# Mutations in a minibinder against a Nakamurella flavodoxin/nitric oxide synthase

Target sequence, possibly a single domain of the protein: MRALVVYESMYGNTRDLAAAMADGLSARGATVELVDADAAPAELTGRFDLVVAGAPTHAFSLPKPQSRADAARRLDDGALVSTGTGVREWADRVVLDKGQPTATFDTKVDKPRLPGSAARSAARRLRDRGATIIGSRTFHVHGAFGPLVDGERERAREWAANLVIDAAIHRVS

Starting 65-residue binder: QFELTPEQREEMKLLLEFAKEKASDEIYKKFLYFYLNKAYEKMIDYFQENGDDMIDAFEEWLDKQ

Modelled complex:
């Protein structure tokens, strides 16, 4: 099984979840490509059995150029984990097989509870490109800089491992 | 208790813009009242009390922004 995990991350929390998901997929026998959205391939036809995409939720949705700039200003002298374009831009330009098994995830602050989800926004965009969304899930951080809420890394690993089974069910042998 | 960052307070304008464009005048006036009084928790609670159809409409509206 060949899986692509695409992530966008400002301060590392979303990347950490993406890495845990890659580990969970690999534990189930998948060959995993883990890539930042800015470097992700746009032509996926026939290349992957499962695509997983994740980003932090900004302004109720996927990051935009302004929200990335705002995130960068919150750093004294560091750089964001992901530079350049992100999941929003990639999802708007990607070419997929019709019915491509795909899952999305996001990170949101646990408190206060705000509406909106980058995972749901990514799912709608990828569905418009022809994907079949087999899962969509939010994971929580204690604040913009993290850390992840206790257990979220392990839950991400388990969630991704179960996607191997779900993707296989959607594929006729 | 409930406290928004400066960035999150600016983001609350998106809910107001959505309500102006897509919601009834009654709903928009309520969002505006909460926004002008900086009652952001009540604004979010009111948004969620309007149900899943409004939440779905907001998320779809955001995709086009």
């Amino acid at each position: 099984m060949r899986a692509l995990v695409v992530y966008e991350s400002m301060y590392g929390n979303t990347r950490d979840l993406a890495a845990a998901m890659a580990d969970g997929l690999s534990a189930r026998g998948a060959t995993v490509e883990l890539v930042d959205a800015d470097a992700a391939p746009a032509e996926l036809t026939g290349r992957f059995d499962l695509v997983v995409a994740g980003a932090p939720t900004h302004a109720f949705s996927l990051p935009k150029p302004q929200s990335r700039a705002d995130a960068a200003r919150r750093l004294d002298d560091g750089a964001l984990v992901s530079t350049g374009t992100g999941v929003r831009e990639w999802a708007d330009r990607v070419v997929l097989d019709k019915g491509q098994p795909t899952a999305t995830f996001d990170t949101k602050v646990d408190k206060p509870r705000l509406p909106g989800s980058a995972a749901r926004s990514a799912a709608r965009r990828l569905r418009d490109r022809g994907a079949t969304i087999i899962g969509s899930r939010t994971f929580h951080v204690h604040g913009a800089f993290g850390p992840l809420v206790d257990g979220e890394r392990e839950r991400a690993r388990e969630w991704a491992a179960n996607l191997v089974i779900d993707a296989a069910i959607h594929r006729v042998s | 208790q409930f406290e928004l960052t400066p960035e999150q307070r600016e983001e609350m304008k998106l809910l107001l813009e959505f309500a102006k464009e897509k919601a009834s005048d009654e709903i928009y006036k309520k969002f505006l009242y909460f926004y002008l009084n900086k009652a952001y928790e009540k604004m979010i609670d009111y948004f969620q009390e309007n149900g899943d159809d409004m939440i779905d409409a907001f998320e779809e509206w955001l995709d086009k922004q």

The site comprised the target's loop residues Ala59, Phe60 and Lys64, its loop from Lys111 to Ser117, and a helix bearing Arg120, Ser121, Arg124 and Arg125. All structures and effects on binding are a model's plausible estimates, not measurements.

## The binder's ends and the target loop around Pro115

The first mutant combined Leu4Val, Glu60Asn and Gln65Asn. Leu4 had grazed target Pro112 and Leu114, Glu60 had grazed target Arg124, and Gln65 had made a backbone hydrogen bond with target Lys64. Predicted binding was far weaker than for the starting design, and no reliable pose emerged. These modest contacts did not explain the loss.

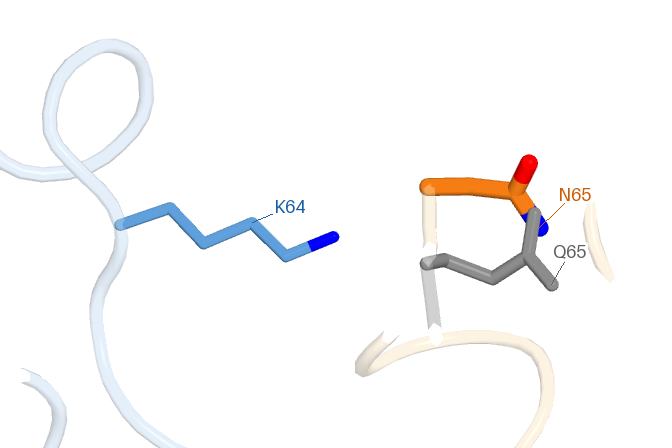
Gln65Asn beside target Lys64, with the old side chain gray, the new one orange and the target blue. Each close-up shows one of several predicted models, with close polar atoms joined by dashes; the text counts only contacts that most of the models share.

Ile44Leu, Gln48Leu and Glu60Lys were tried next. Ile44 had rested against target Leu114, while Gln48 and Glu60 had only brushed target Arg113 and Arg124, respectively. Predicted affinity increased greatly, making this the best design so far. Leu44 kept the Leu114 contact, both new leucines reached target Pro115, and Lys60 remained marginal. Nonpolar cover for the proline ring probably helped, although no mutation was tested alone.

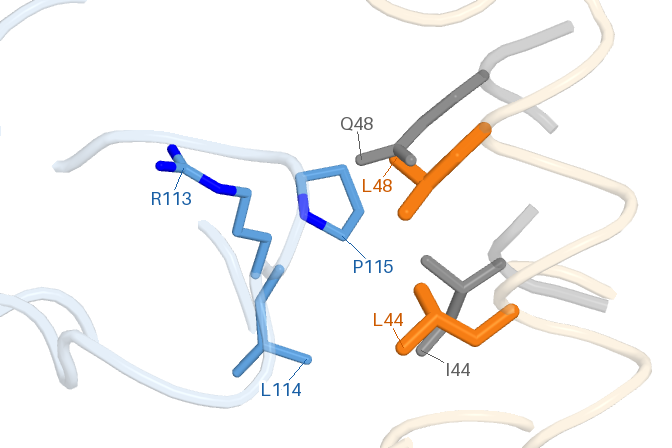
Ile44Leu and Gln48Leu with target Arg113, Leu114 and Pro115.

Phe2His and Glu11Gln altered residues that had lain against target Lys111 and Pro112 (Phe2) and target Ala59 and Phe60 (Glu11). The mutant ranked far worse. Gln11 kept its partners, but His2 had no stable contact, and binder Gln8 left target Leu114. The more polar ring may have held the binder's N-terminus less securely in this design.

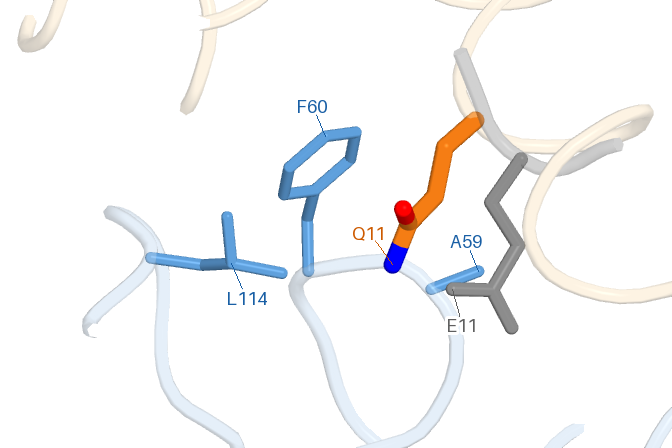
Glu11Gln with target Ala59, Phe60 and Leu114.

## Helix 4 and its surroundings

Asp45Tyr and Ile55Glu replaced two residues without lasting target contacts. The modelled interface improved, and both mutations were carried forward. Tyr45 stayed clear of the target, whereas Glu55 formed salt bridges with target Arg113 and Arg120, lay against Pro115 and took over from binder Glu59 a hydrogen bond to the Gly116 backbone. A carboxylate between two arginines was the likelier source of the gain.

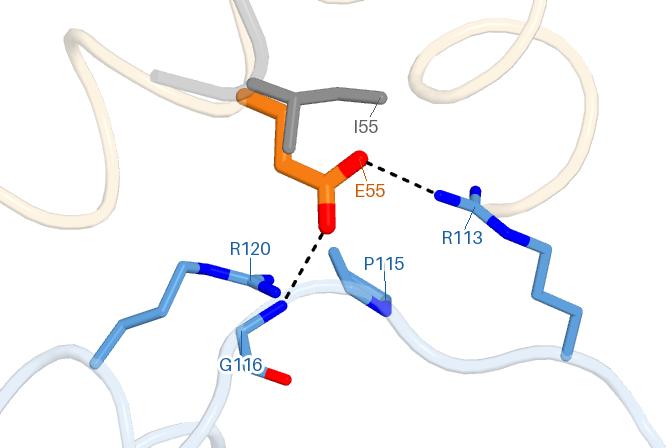
Ile55Glu with target Arg113, Pro115, Gly116 and Arg120.

Leu48Glu and Glu59Lys followed. Leu48 had covered target Pro115, and Glu59 had formed salt bridges with target Arg120 and Arg124. Predicted affinity decreased sharply, and the model could not place the binder with confidence. A positive charge facing arginines and a carboxylate facing proline were both plausible causes.

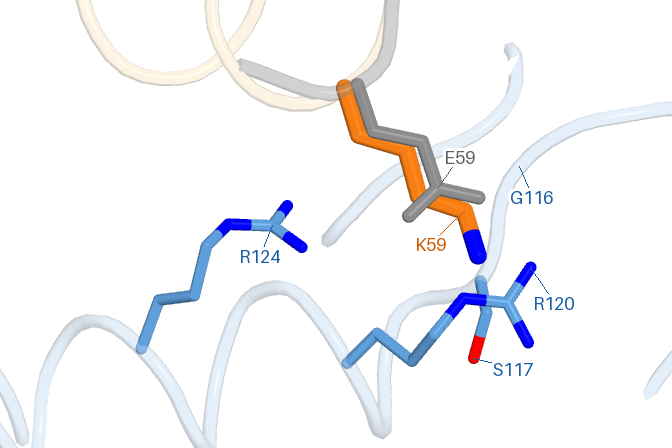
Glu59Lys, laid onto the earlier design's pose, with target Gly116, Ser117, Arg120 and Arg124.

In the Leu15Asn and Phe58Tyr mutant, the original leucine had skimmed target Pro115 and the phenylalanine had met target Phe60. The model judged it far less likely to bind and gave no dependable pose. Both mutations added polar groups to a nonpolar patch, where burial without hydrogen-bond partners would be costly.

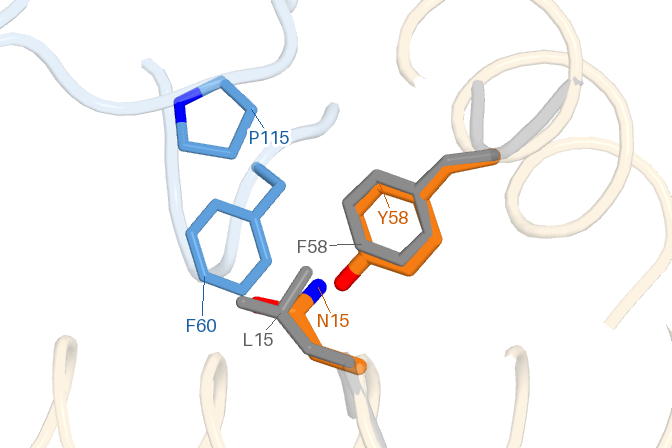
Phe58Tyr and Leu15Asn, laid onto the earlier design's pose, with target Phe60 and Pro115.

Phe2Met, Glu55Ser and Glu59Tyr changed the ring beside target Lys111 and Pro112 and the glutamates paired with target Arg113, Arg120 and Arg124. Predicted binding was much weaker, and the placement was uncertain. Removing both negative charges probably contributed.

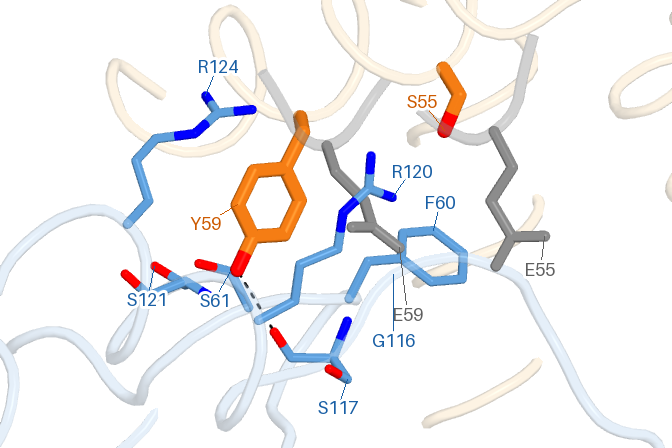
Glu59Tyr and Glu55Ser with target Phe60, Gly116, Arg120, Arg124 and nearby residues.

Leu15Trp was paired with Asp63Tyr. Leu15 had been just within reach of target Pro115, while Asp63 had hydrogen-bonded to target Ser121 and formed a salt bridge with Arg124. The mutant ranked far worse and lacked a trustworthy pose. Tyrosine could not supply that salt bridge, and tryptophan may have been too bulky.

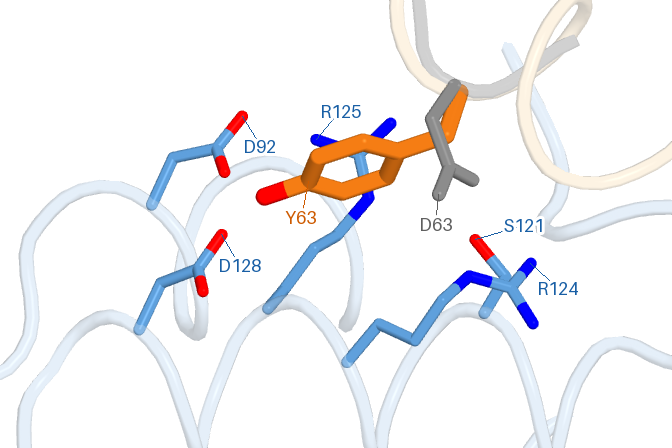
Asp63Tyr, laid onto the earlier design's pose, with target Ser121, Arg124, Arg125 and nearby residues.

Glu7Leu and Glu59Met replaced a glutamate at the fringe of target Arg74 and the one bridging target Arg120 and Arg124. The modelled interface deteriorated markedly. Leu7 reached target His58 and Ala59, and Met59 still lay against target Gly116 and Arg120, but position 59 lost its salt bridges and binder Phe2 lost its contacts. Nonpolar packing apparently did not make up for these losses.

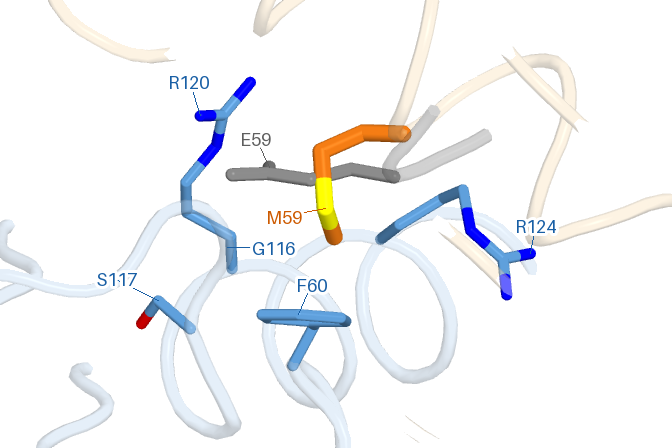
Glu59Met with target Phe60, Gly116, Ser117, Arg120 and Arg124.

Phe2Ala and Glu59Tyr again altered the contacts with target Lys111 and Pro112 and with target Arg120 and Arg124. Predicted affinity fell steeply, with no well-defined pose. Binder Glu55 was present this time, suggesting that it could not offset the loss of both ring and charge.

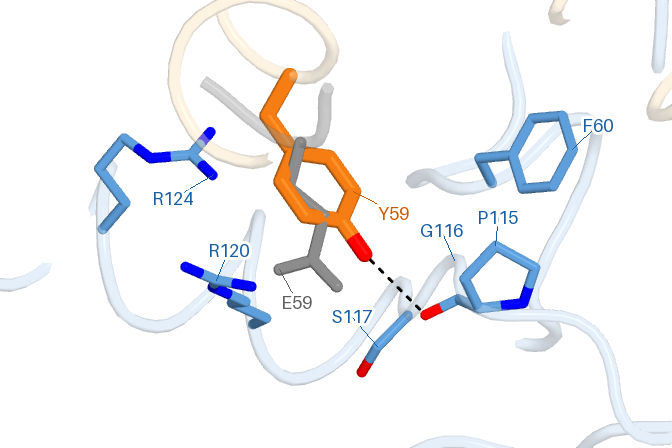
Glu59Tyr with target Phe60, Pro115, Gly116, Ser117, Arg120 and Arg124.

Phe2Trp and Glu59Asp changed the same contacts while preserving aromatic character and charge. The mutant ranked far worse. Trp2 touched target Pro112 and Leu114. Asp59 kept the salt bridge to target Arg124 and bonded to Ser121 but lost Arg120, while binder Glu55 lost target Arg113 and Pro115. Binder Asp52 and Asp56 now paired with Arg120. The shorter acid may have shifted helix 4, although the larger ring could also have been responsible.

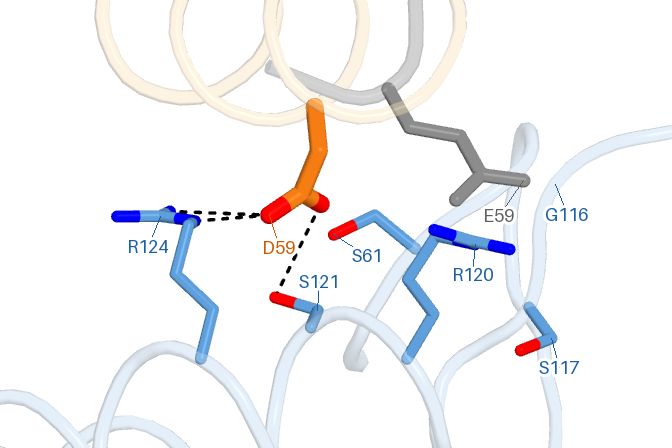
Glu59Asp with target Gly116, Arg120, Ser121, Arg124 and nearby residues.

Glu55Trp and Glu59Tyr put aromatic rings in place of the glutamates serving target Arg113, Arg120 and Arg124. By the model, binding became far less likely, and no pose was credible. Rings can stack on arginine, but here they seemingly could not substitute for salt bridges.

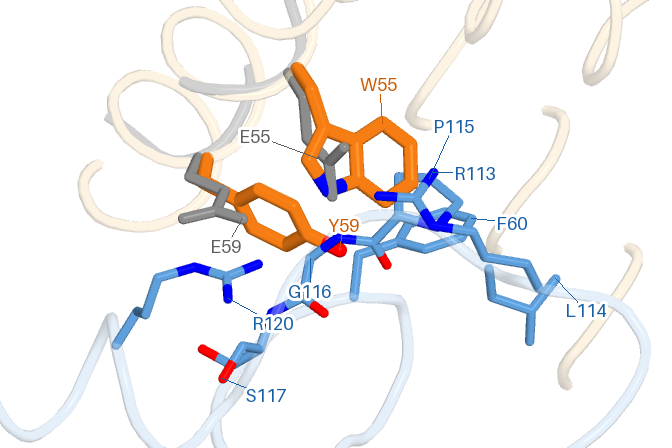
Glu59Tyr and Glu55Trp, laid onto the earlier design's pose, with target Arg113, Pro115, Gly116, Arg120 and nearby residues.

## Helix 1 and the N-terminal loop

Leu15Ile and Asp56Glu were introduced together. Leu15 had made only glancing contact with target Pro115, and Asp56 had no persistent partner. Predicted binding was stronger, and this became the best design so far. Ile15 settled against target Phe60 as binder Met12 left it, while Glu56 made no stable contact. Isoleucine's branching may have fitted the ring better, though the two effects were not separated.

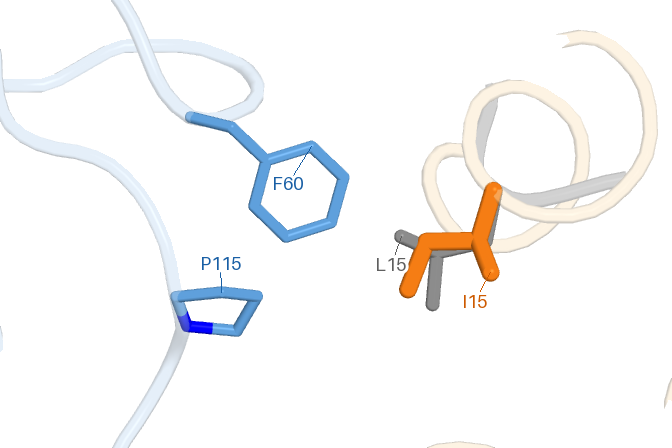
Leu15Ile with target Phe60 and Pro115.

Phe2His and Glu11Gln were then retested on this design, where Phe2 still met target Lys111 and Pro112, and Glu11 target Ala59 and Phe60. Predicted affinity was essentially unchanged, and the pair was not adopted. Both new residues kept those contacts, although binder Glu55 lost its salt bridge to target Arg113. The mutations acquired since the earlier attempt may have made the interface more tolerant.

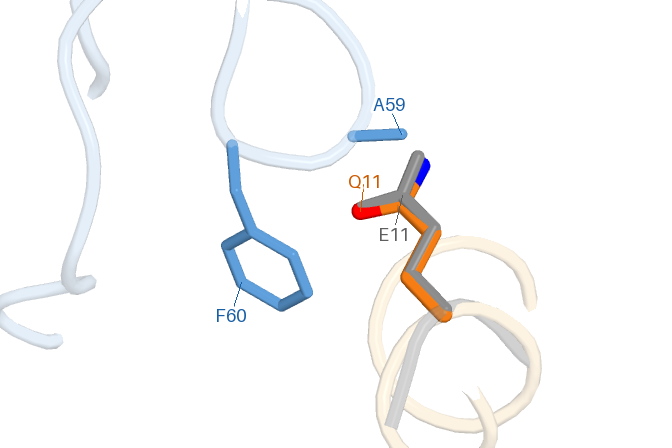
Glu11Gln with target Ala59 and Phe60.

Thr5Ser and Leu16Val shortened two side chains that had no regular contact with the target. The modelled interface deteriorated. Neither replacement engaged the target, but binder Gln8, Leu44 and Leu48 lost target Leu114, Pro112 and Pro115, respectively. An indirect effect on the binder's own packing was possible.

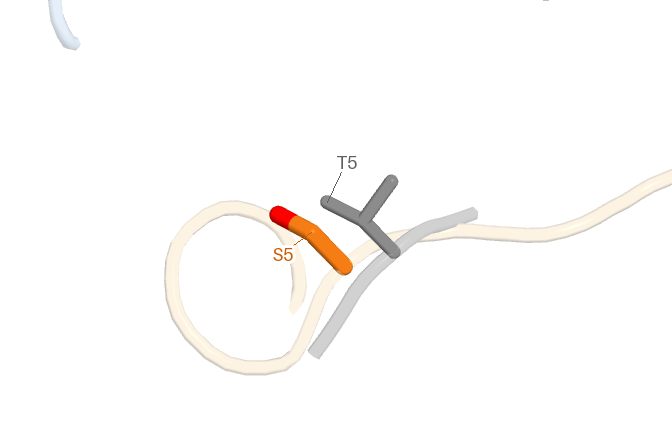
Thr5Ser, with no target residue close enough to be drawn.

Glu3Trp, Gln8Asp and Phe47Leu changed residues that had, respectively, brushed target Pro112, rested on Leu114 and covered Pro115. Predicted binding was far weaker, without a reliable pose. A charge beside Leu114 or reduced cover for Pro115 could each have contributed.

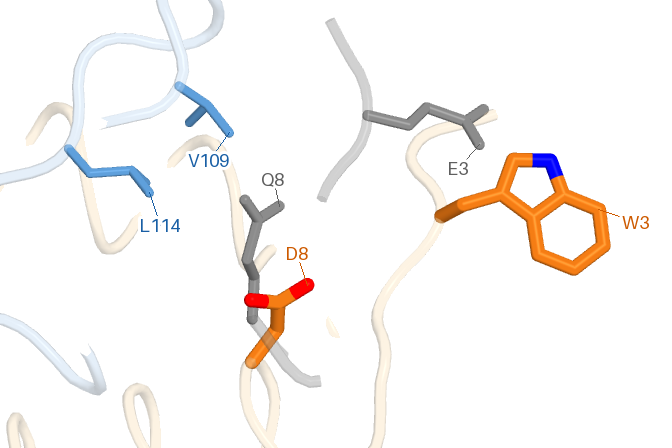
Gln8Asp and Glu3Trp, laid onto the earlier design's pose, with target Val109 and Leu114.

## The complete interface

The best design overall carried Leu15Ile, Ile44Leu, Asp45Tyr, Gln48Leu, Ile55Glu, Asp56Glu and Glu60Lys. It ranked far better than the start, and its interface was predicted with confidence.

Final sequence: QFELTPEQREEMKLILEFAKEKASDEIYKKFLYFYLNKAYEKMLYYFLENGDDMEEAFEKWLDKQ

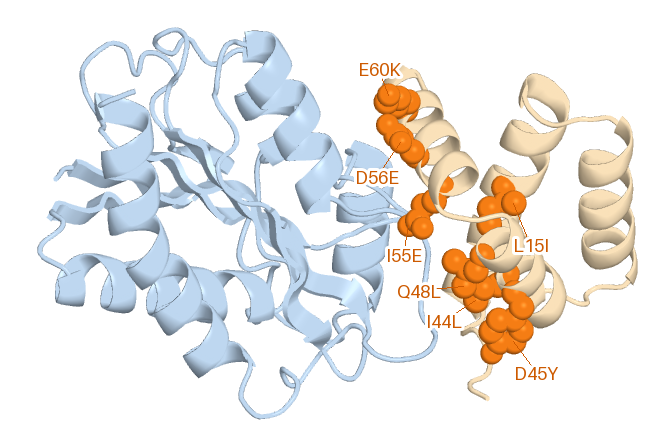
The final complex, with the target pale blue, the binder pale orange and side chains that differ from the start as orange spheres.

The predictions favored nonpolar cover for two target patches: binder Leu44, Phe47 and Leu48 over Pro115, and binder Leu14, Ile15, Phe58 and Leu62 around Phe60. They also favored acids facing the target's arginines, with binder Glu55 at Arg113 and Arg120, Glu59 at Arg120 and Arg124, and Asp63 at Ser121 and Arg124. Binder Phe2 and Gln8 covered target Pro112 and Leu114, respectively, although histidine at position 2 was tolerated in one background.

The predictions argued against polar or charged replacements in the nonpolar patches, tryptophan at position 15, and loss of the acids. Every mutant that replaced Glu59, even with aspartate, ranked far worse. Because mutations always came in combination, these preferences for individual positions remain inferences.